# Shaping a nanobody against a RelE/ParE family toxin

The surface this nanobody covers is mostly helical, with a strand alongside, and mixes hydrophobic and charged side chains. It belongs to a type II toxin-antitoxin system RelE/ParE family toxin from Gammaproteobacteria.

Target: MEIKWLRKAIANIEAEFRYIAEEHPQAAERFINEVWRLTQLLKEQPAMGQEGRVPETRELILHNYPYIIPYRVRNNTIQVLRVFHSHRRTPTKW

Starting nanobody: EVQLVESGGGLVQAGGSLRLSCVASGIDLETGFMAWYRQPPGNERDWVATITAKGTYYADSVKGRFTVSRDNAKNTLYLQMNSLEPEDTATYYCWDFADGIWGQGTLVTVSS

In silico complex, binder last:
């Protein structure tokens, strides 16, 4: 099973990396590695995220960071849809 | 089908310079989220630098000495290394975030 990061998800993670890295480059690098590590676990456990607020999606919750990663499984592929701040986003579709 | 190939490593004297290349296939570098890492002999891999669509970022140990850049026409990522120190001796790897792949690495040896 493959993982595909959609363009919007890449843009989200770039913005968050840039924000952190302006003050704390090493912390930004650790954040990116943790995000990548957790999303790789989806290859083995595609259902590990909670049921998403958008139908046919799931959400990976980052415990050490205030971020949510919505994703879906399609065509034997895990599609990472977004990365957004857990306290500021209540989207109705992706 | 994504592939990364590093080159440009070699032996250089302290104070010298080298430019490393990472040729990418199957990805669009203009929008890529990519990084350079290095693994000193007998040690863990360390972060060196990151390049995104919007900017470049460096570990404190290389800031001001190393510059990451890209040439979209050649689909190639570069690491310009100046003022090299023996502590910079390592195998250098490029890494792509989206696919999570590494190149084979290129060895840089800095002698005093």
């Amino acid at each position: 099973m493959e993982i595909k990061w959609l363009r919007k998800a890449i843009a989200n993670i770039e913005a968050e990396f840039r924000y952190i890295a302006e003050e704390h480059p090493q912390a930004a690098e650790r954040f990116i590695n943790e995000v990548w590590r957790l999303t790789q676990l989806l290859k083995e456990q595609p259902a590990m995220g909670q049921e998403g607020r958008v139908p046919e999606t799931r959400e990976l919750i980052l415990h050490n960071y205030p971020y949510i990663i919505p994703y879906r499984v399609r065509n034997n592929t895990i599609q990472v849809l977004r990365v957004f701040h857990s306290h500021r986003r209540t989207p109705t579709k992706w | 089908e994504v592939q990364l190939v590093e080159s440009g490593g070699g032996l250089v004297q302290a104070g010298g310079s080298l430019r490393l290349s990472c040729v990418a296939s199957g990805i669009d570098l203009e929008t890529g989220f990519m990084a350079w890492y290095r693994q000193p002999p007998g040690n863990e891999r360390d972060w060196v630098a990151t390049i995104t669509a919007k900017g470049t970022y460096y570990a404190d140990s290389v800031k001001g000495r190393f510059t990451v850049s890209r040439d979209n026409a050649k689909n190639t990522l570069y690491l310009q290394m100046n003022s090299l120190e023996p502590e910079d001796t390592a195998t250098y790897y490029c890494w792509d975030f989206a696919d999570g792949i590494w190149g084979q690495g290129t060895l840089v040896t800095v002698s005093s």

Residues are numbered sequentially along each chain, not by an antibody scheme. All structures and effects here come from computer prediction rather than measurement. Each round makes a replacement in the current lead, initially the starting nanobody, and is compared with that lead.

## Round 1: F97→L

Problem: What happens when CDR3 residue F97 shrinks to leucine?

Solution: The replacement is predicted to strengthen binding, and this design becomes the current lead. Phenylalanine touches the target's W5, I10, I13, I32 and W36, while leucine keeps only W5 and I10. However, neighboring A98 gains contact with target I10 and a backbone-to-backbone hydrogen bond with W5. The smaller hydrophobic group may let the loop settle against the target's strand.

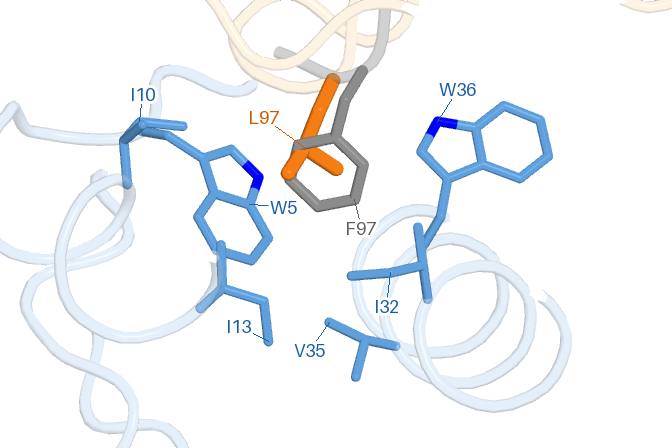
F97→L near target W5, I10, I13, I32 and W36, with the old side chain gray, the new one orange and target residues blue. Each close-up shows one of several predicted models, with close polar atoms joined by dashes; only those that persist from model to model count as bonds in the text.

## Round 2: Y57→R

Problem: How does arginine fare in place of Y57 in CDR2?

Solution: It scores far below the current lead. Both side chains touch target F17 and A21, but the framework contacts shift: binder Y37 loses its hydrogen bond to E29, and W47 leaves P25 and Q26 for I32. A charge probably suits this nonpolar patch poorly.

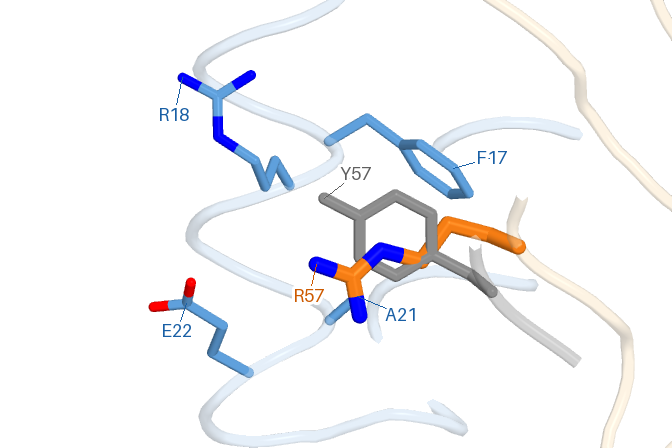
Y57→R beside target F17, R18, A21 and E22.

## Round 3: L97→Q

Problem: Can polar glutamine stand in for the binder's L97?

Solution: The variant is predicted to bind much more weakly. Position 97 trades target W5 and I10 for I32, and binder A98 loses its backbone bond to W5. Glutamine is close to leucine in size, so its polar amide is the likely misfit in these greasy surroundings.

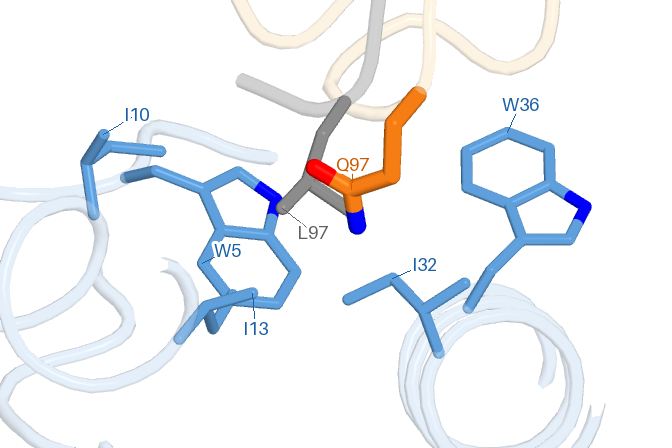
L97→Q among target W5, I10, I13, I32 and W36.

## Round 4: F33→L

Problem: What does leucine do in place of F33 in CDR1?

Solution: It is expected to reduce affinity sharply. Leucine still reaches target E14, F17 and I32, but binder T52 loses its hydrogen bond to E14, and K54 loses contact with that glutamate. The broad ring may fill this space better and hold CDR2 in position.

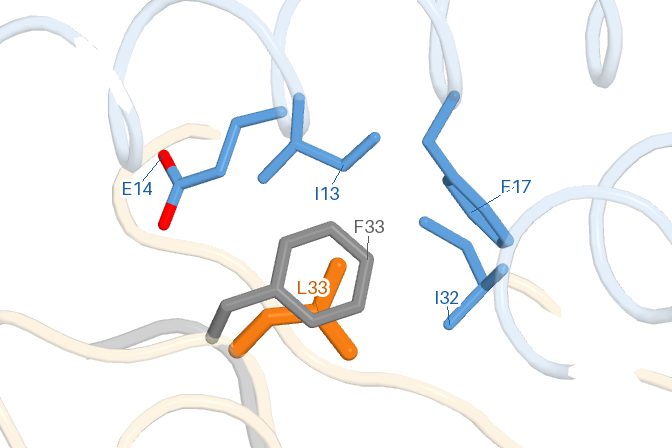
F33→L facing target I13, E14, F17 and I32.

## Round 5: T50→I

Problem: What follows when CDR2 residue T50 becomes isoleucine?

Solution: The design is less likely to bind, by the model. Contact with target F17 persists, but binder W47, K54 and Y57 lose Q26, R18 and A21, respectively. Binder D46 also approaches the like-charged E29. The extra bulk may push the surfaces out of alignment.

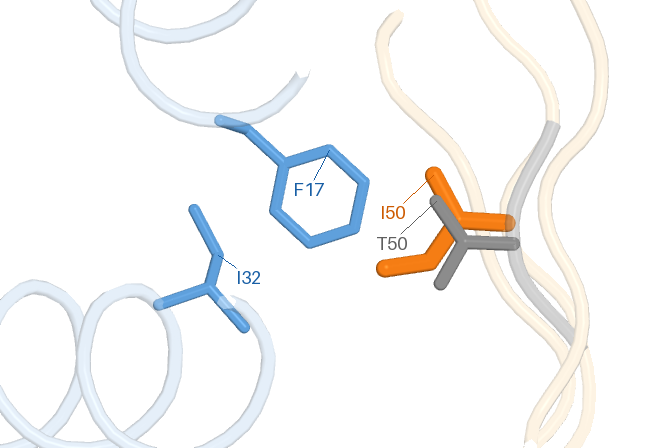
T50→I near target F17 and I32.

## Round 6: G100→P

Problem: How does proline affect CDR3 when it replaces G100?

Solution: It is predicted to weaken binding. Proline rests against target W36 and Q40, which glycine only grazes. In exchange, binder L97 and A98 both leave I10, and the backbone bond to W5 disappears. Proline's rigidity probably prevents the loop shape that makes these contacts.

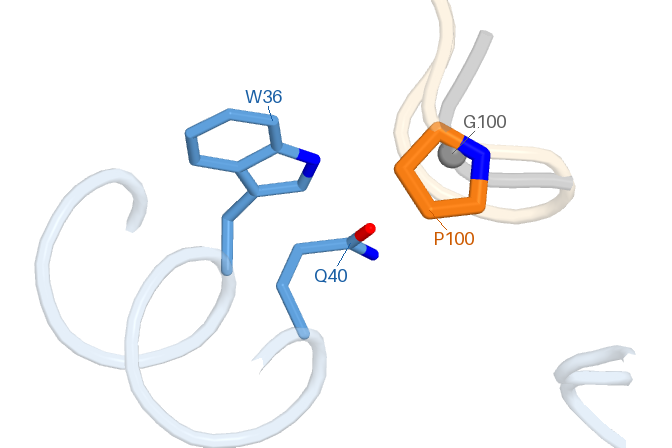
G100→P beside target W36 and Q40.

## Round 7: D99→Y

Problem: What is the effect of exchanging D99 in CDR3 for tyrosine?

Solution: This design scores above the current lead and takes its place, carrying L97 and Y99 forward. Aspartate only brushes target I3, whereas tyrosine lies against K4. An aromatic ring can cover the hydrocarbon part of a lysine, which may extend the interface along the strand.

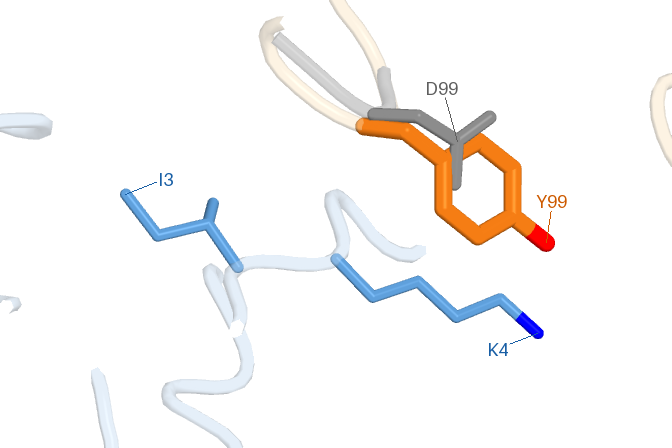
D99→Y next to target I3 and K4.

## Round 8: T31→V

Problem: Does it matter if CDR1 residue T31 becomes valine?

Solution: Predicted binding is essentially unchanged. Both similarly shaped residues just skim target R7 and I10, so threonine's hydroxyl appears to contribute little. The current lead keeps T31.

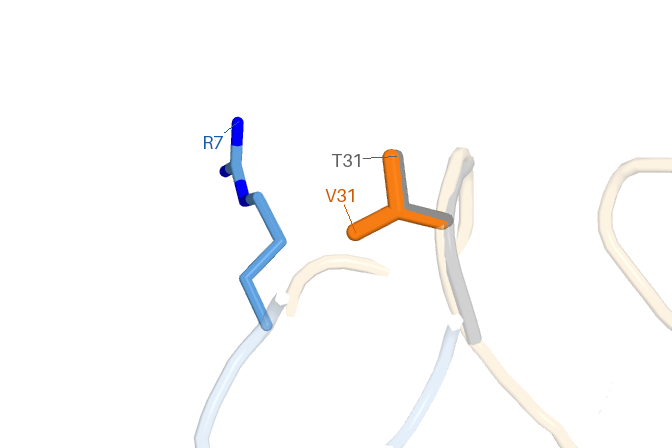
T31→V near target R7.

## Round 9: T52→R

Problem: How does the design respond to arginine in place of T52 in CDR2?

Solution: By the model, it is far less likely to bind. Threonine touches and hydrogen-bonds to target E14. Arginine could in principle pair with that glutamate, but the variant has no reliably predicted placement, so its contacts cannot be read. Lack of room is a plausible cause.

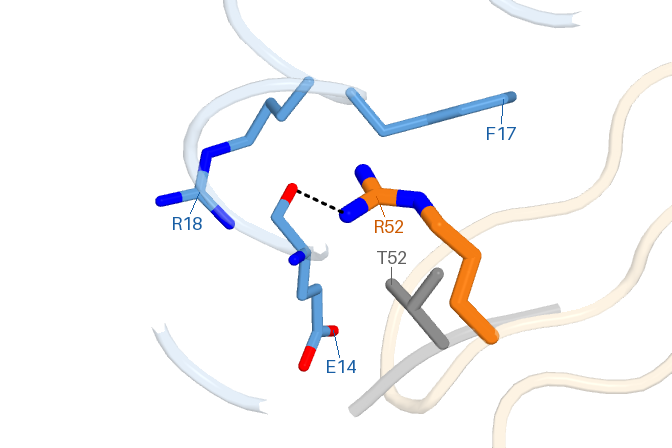
T52→R with target E14, F17 and R18.

## Round 10: Y58→F

Problem: What comes of removing the hydroxyl from Y58 in CDR2?

Solution: The variant scores about level with the current lead, which stays. Either ring makes only glancing contact with target P25. Binder D28 loses a salt bridge to target R7, apparently at little cost.

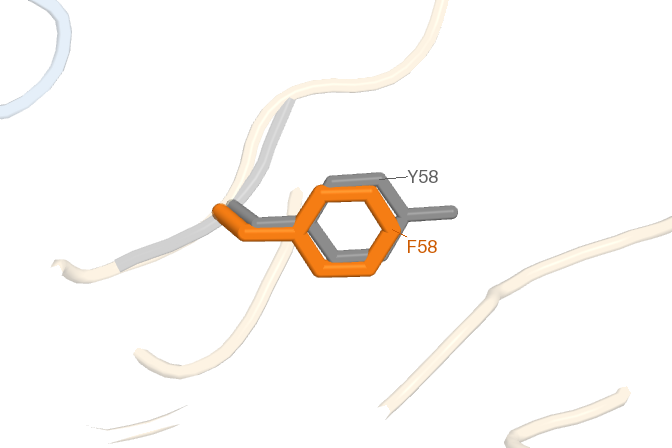
Y58→F, with no target residue close enough to be drawn.

## Round 11: A98→W

Problem: What happens when A98 in CDR3 grows to tryptophan?

Solution: The replacement is expected to reduce affinity. Alanine touches target I10 and bonds to the backbone of W5. Tryptophan retains a hydrogen bond to W5 and covers W5, I10 and I13. Elsewhere, binder F33 loses contact with E14, T52 loses its bond to E14, and the D28 salt bridge breaks. The large ring seems to gain local contact by displacing the other loops.

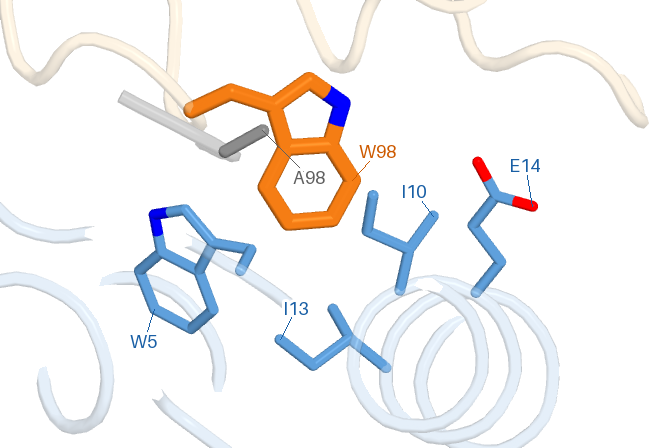
A98→W among target W5, I10, I13 and E14.

## Round 12: T31→Y

Problem: How does a large aromatic residue compare with the binder's T31?

Solution: Expected affinity stays about the same. Tyrosine makes fuller contact with target R7, and binder F33 picks up I10, yet the current lead stands. Position 31 appears to be a tolerant edge site.

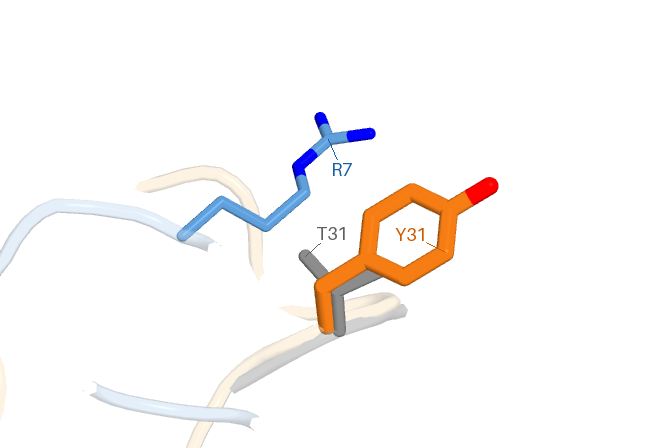
T31→Y beside target R7.

## Round 13: K54→H

Problem: What does histidine do in place of K54 in CDR2?

Solution: It neither strengthens nor weakens predicted binding appreciably, so K54 remains. Histidine keeps lysine's contacts with target E14 and R18 and adds hydrogen bonds to both, while binder A98 loses I10. Such bonds may merely replace those these polar groups make with water.

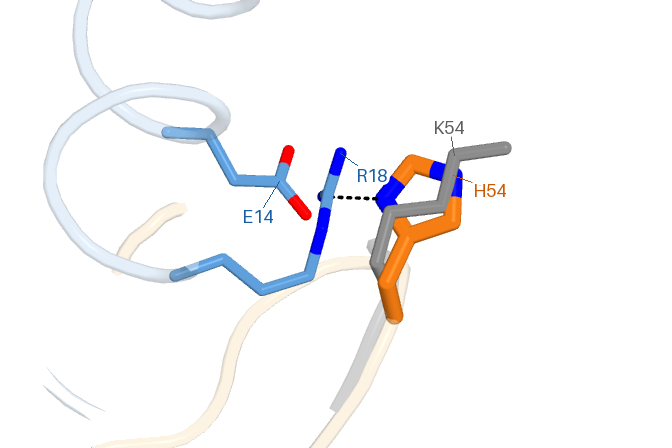
K54→H near target E14 and R18.

## Round 14: Y57→I

Problem: Can isoleucine substitute for the binder's Y57?

Solution: The two designs score about alike, and the current lead is retained. Isoleucine preserves contact with target F17 and A21 and adds P25. The backbone of binder A53 and K54 gains hydrogen bonds to E14, while the D28 salt bridge is lost. Together with round 2, this suggests that position 57 needs hydrophobic surface, though not necessarily a ring.

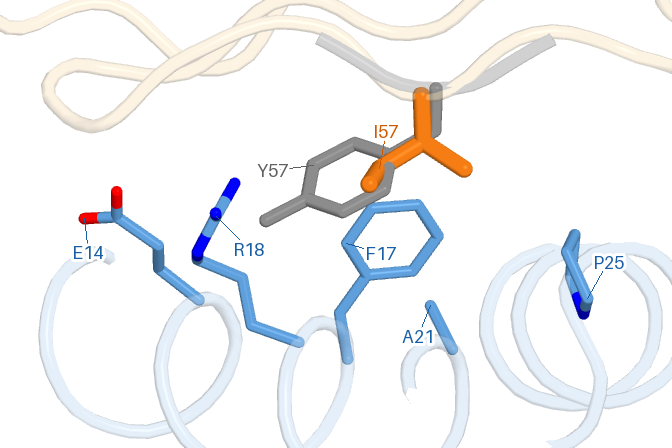
Y57→I with target E14, F17, R18, A21 and P25.

## Round 15: T52→Y

Problem: How does tyrosine fare in place of the binder's T52?

Solution: It is predicted to weaken binding greatly. Tyrosine touches target E14 and F17 but lacks threonine's hydrogen bond. Binder K54 loses its packing against E14 and R18, and its positive charge ends up near that of R18. With arginine also scoring far lower here, the site probably needs a small side chain.

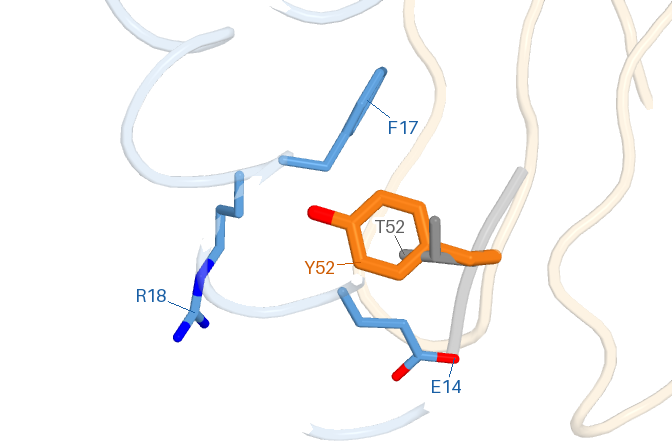
T52→Y facing target E14, F17 and R18.

## Round 16: Y58→R

Problem: What is the effect of a positive charge in place of the binder's Y58?

Solution: The model finds it about as likely to bind as the current lead, which stays. Arginine, like tyrosine and phenylalanine, scarcely reaches target P25, so this side chain probably sits largely outside the interface.

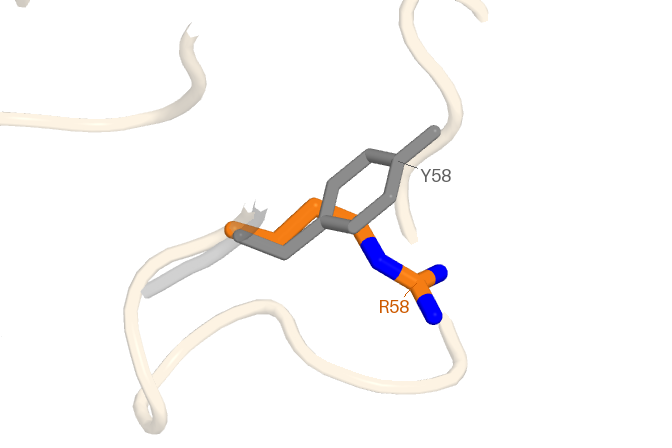
Y58→R, with no target residue near enough to be shown.

## The final design

The overall best carries F97→L + D99→Y. It scores far above the starting nanobody, and its interface is predicted with confidence.

Final nanobody: EVQLVESGGGLVQAGGSLRLSCVASGIDLETGFMAWYRQPPGNERDWVATITAKGTYYADSVKGRFTVSRDNAKNTLYLQMNSLEPEDTATYYCWDLAYGIWGQGTLVTVSS

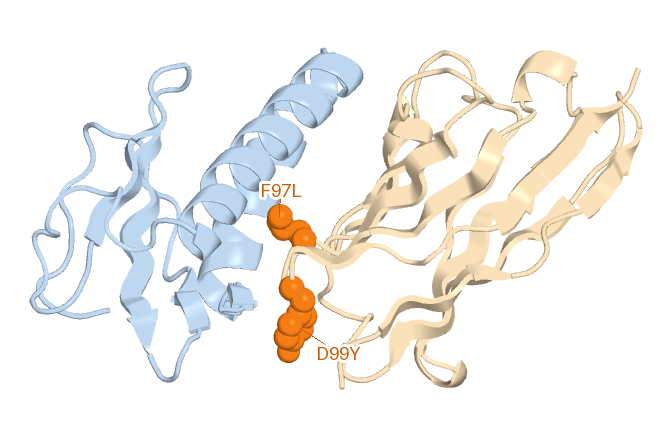
The whole final complex, with the target pale blue, the binder pale orange and side chains that differ from the start as orange spheres.

## What this target wants from a binder

Along the target's strand, the predictions favor a CDR3 with hydrophobic L97 against W5 and I10, small A98 bonding to the W5 backbone, aromatic Y99 against K4, and flexible G100.

On the helices, they favor binder F33's ring over target I13, E14, F17 and I32, compact T50 beside F17, and small, polar T52 bonding to E14. Position 57 suits tyrosine or isoleucine against F17 and A21. Binder Y37, W47, W95 and W102 complete the modelled interface around target P25, Q26, E29, I32 and W36, but their importance is untested. Binder positions 31, 54 and 58 tolerate the replacements tried.

The predictions argue against added bulk at binder positions 50, 52 and 98, leucine at 33, a positive charge at 57, a polar amide at 97 and proline at 100. Extra contacts at one position are not enough when they come at the cost of the surrounding fit.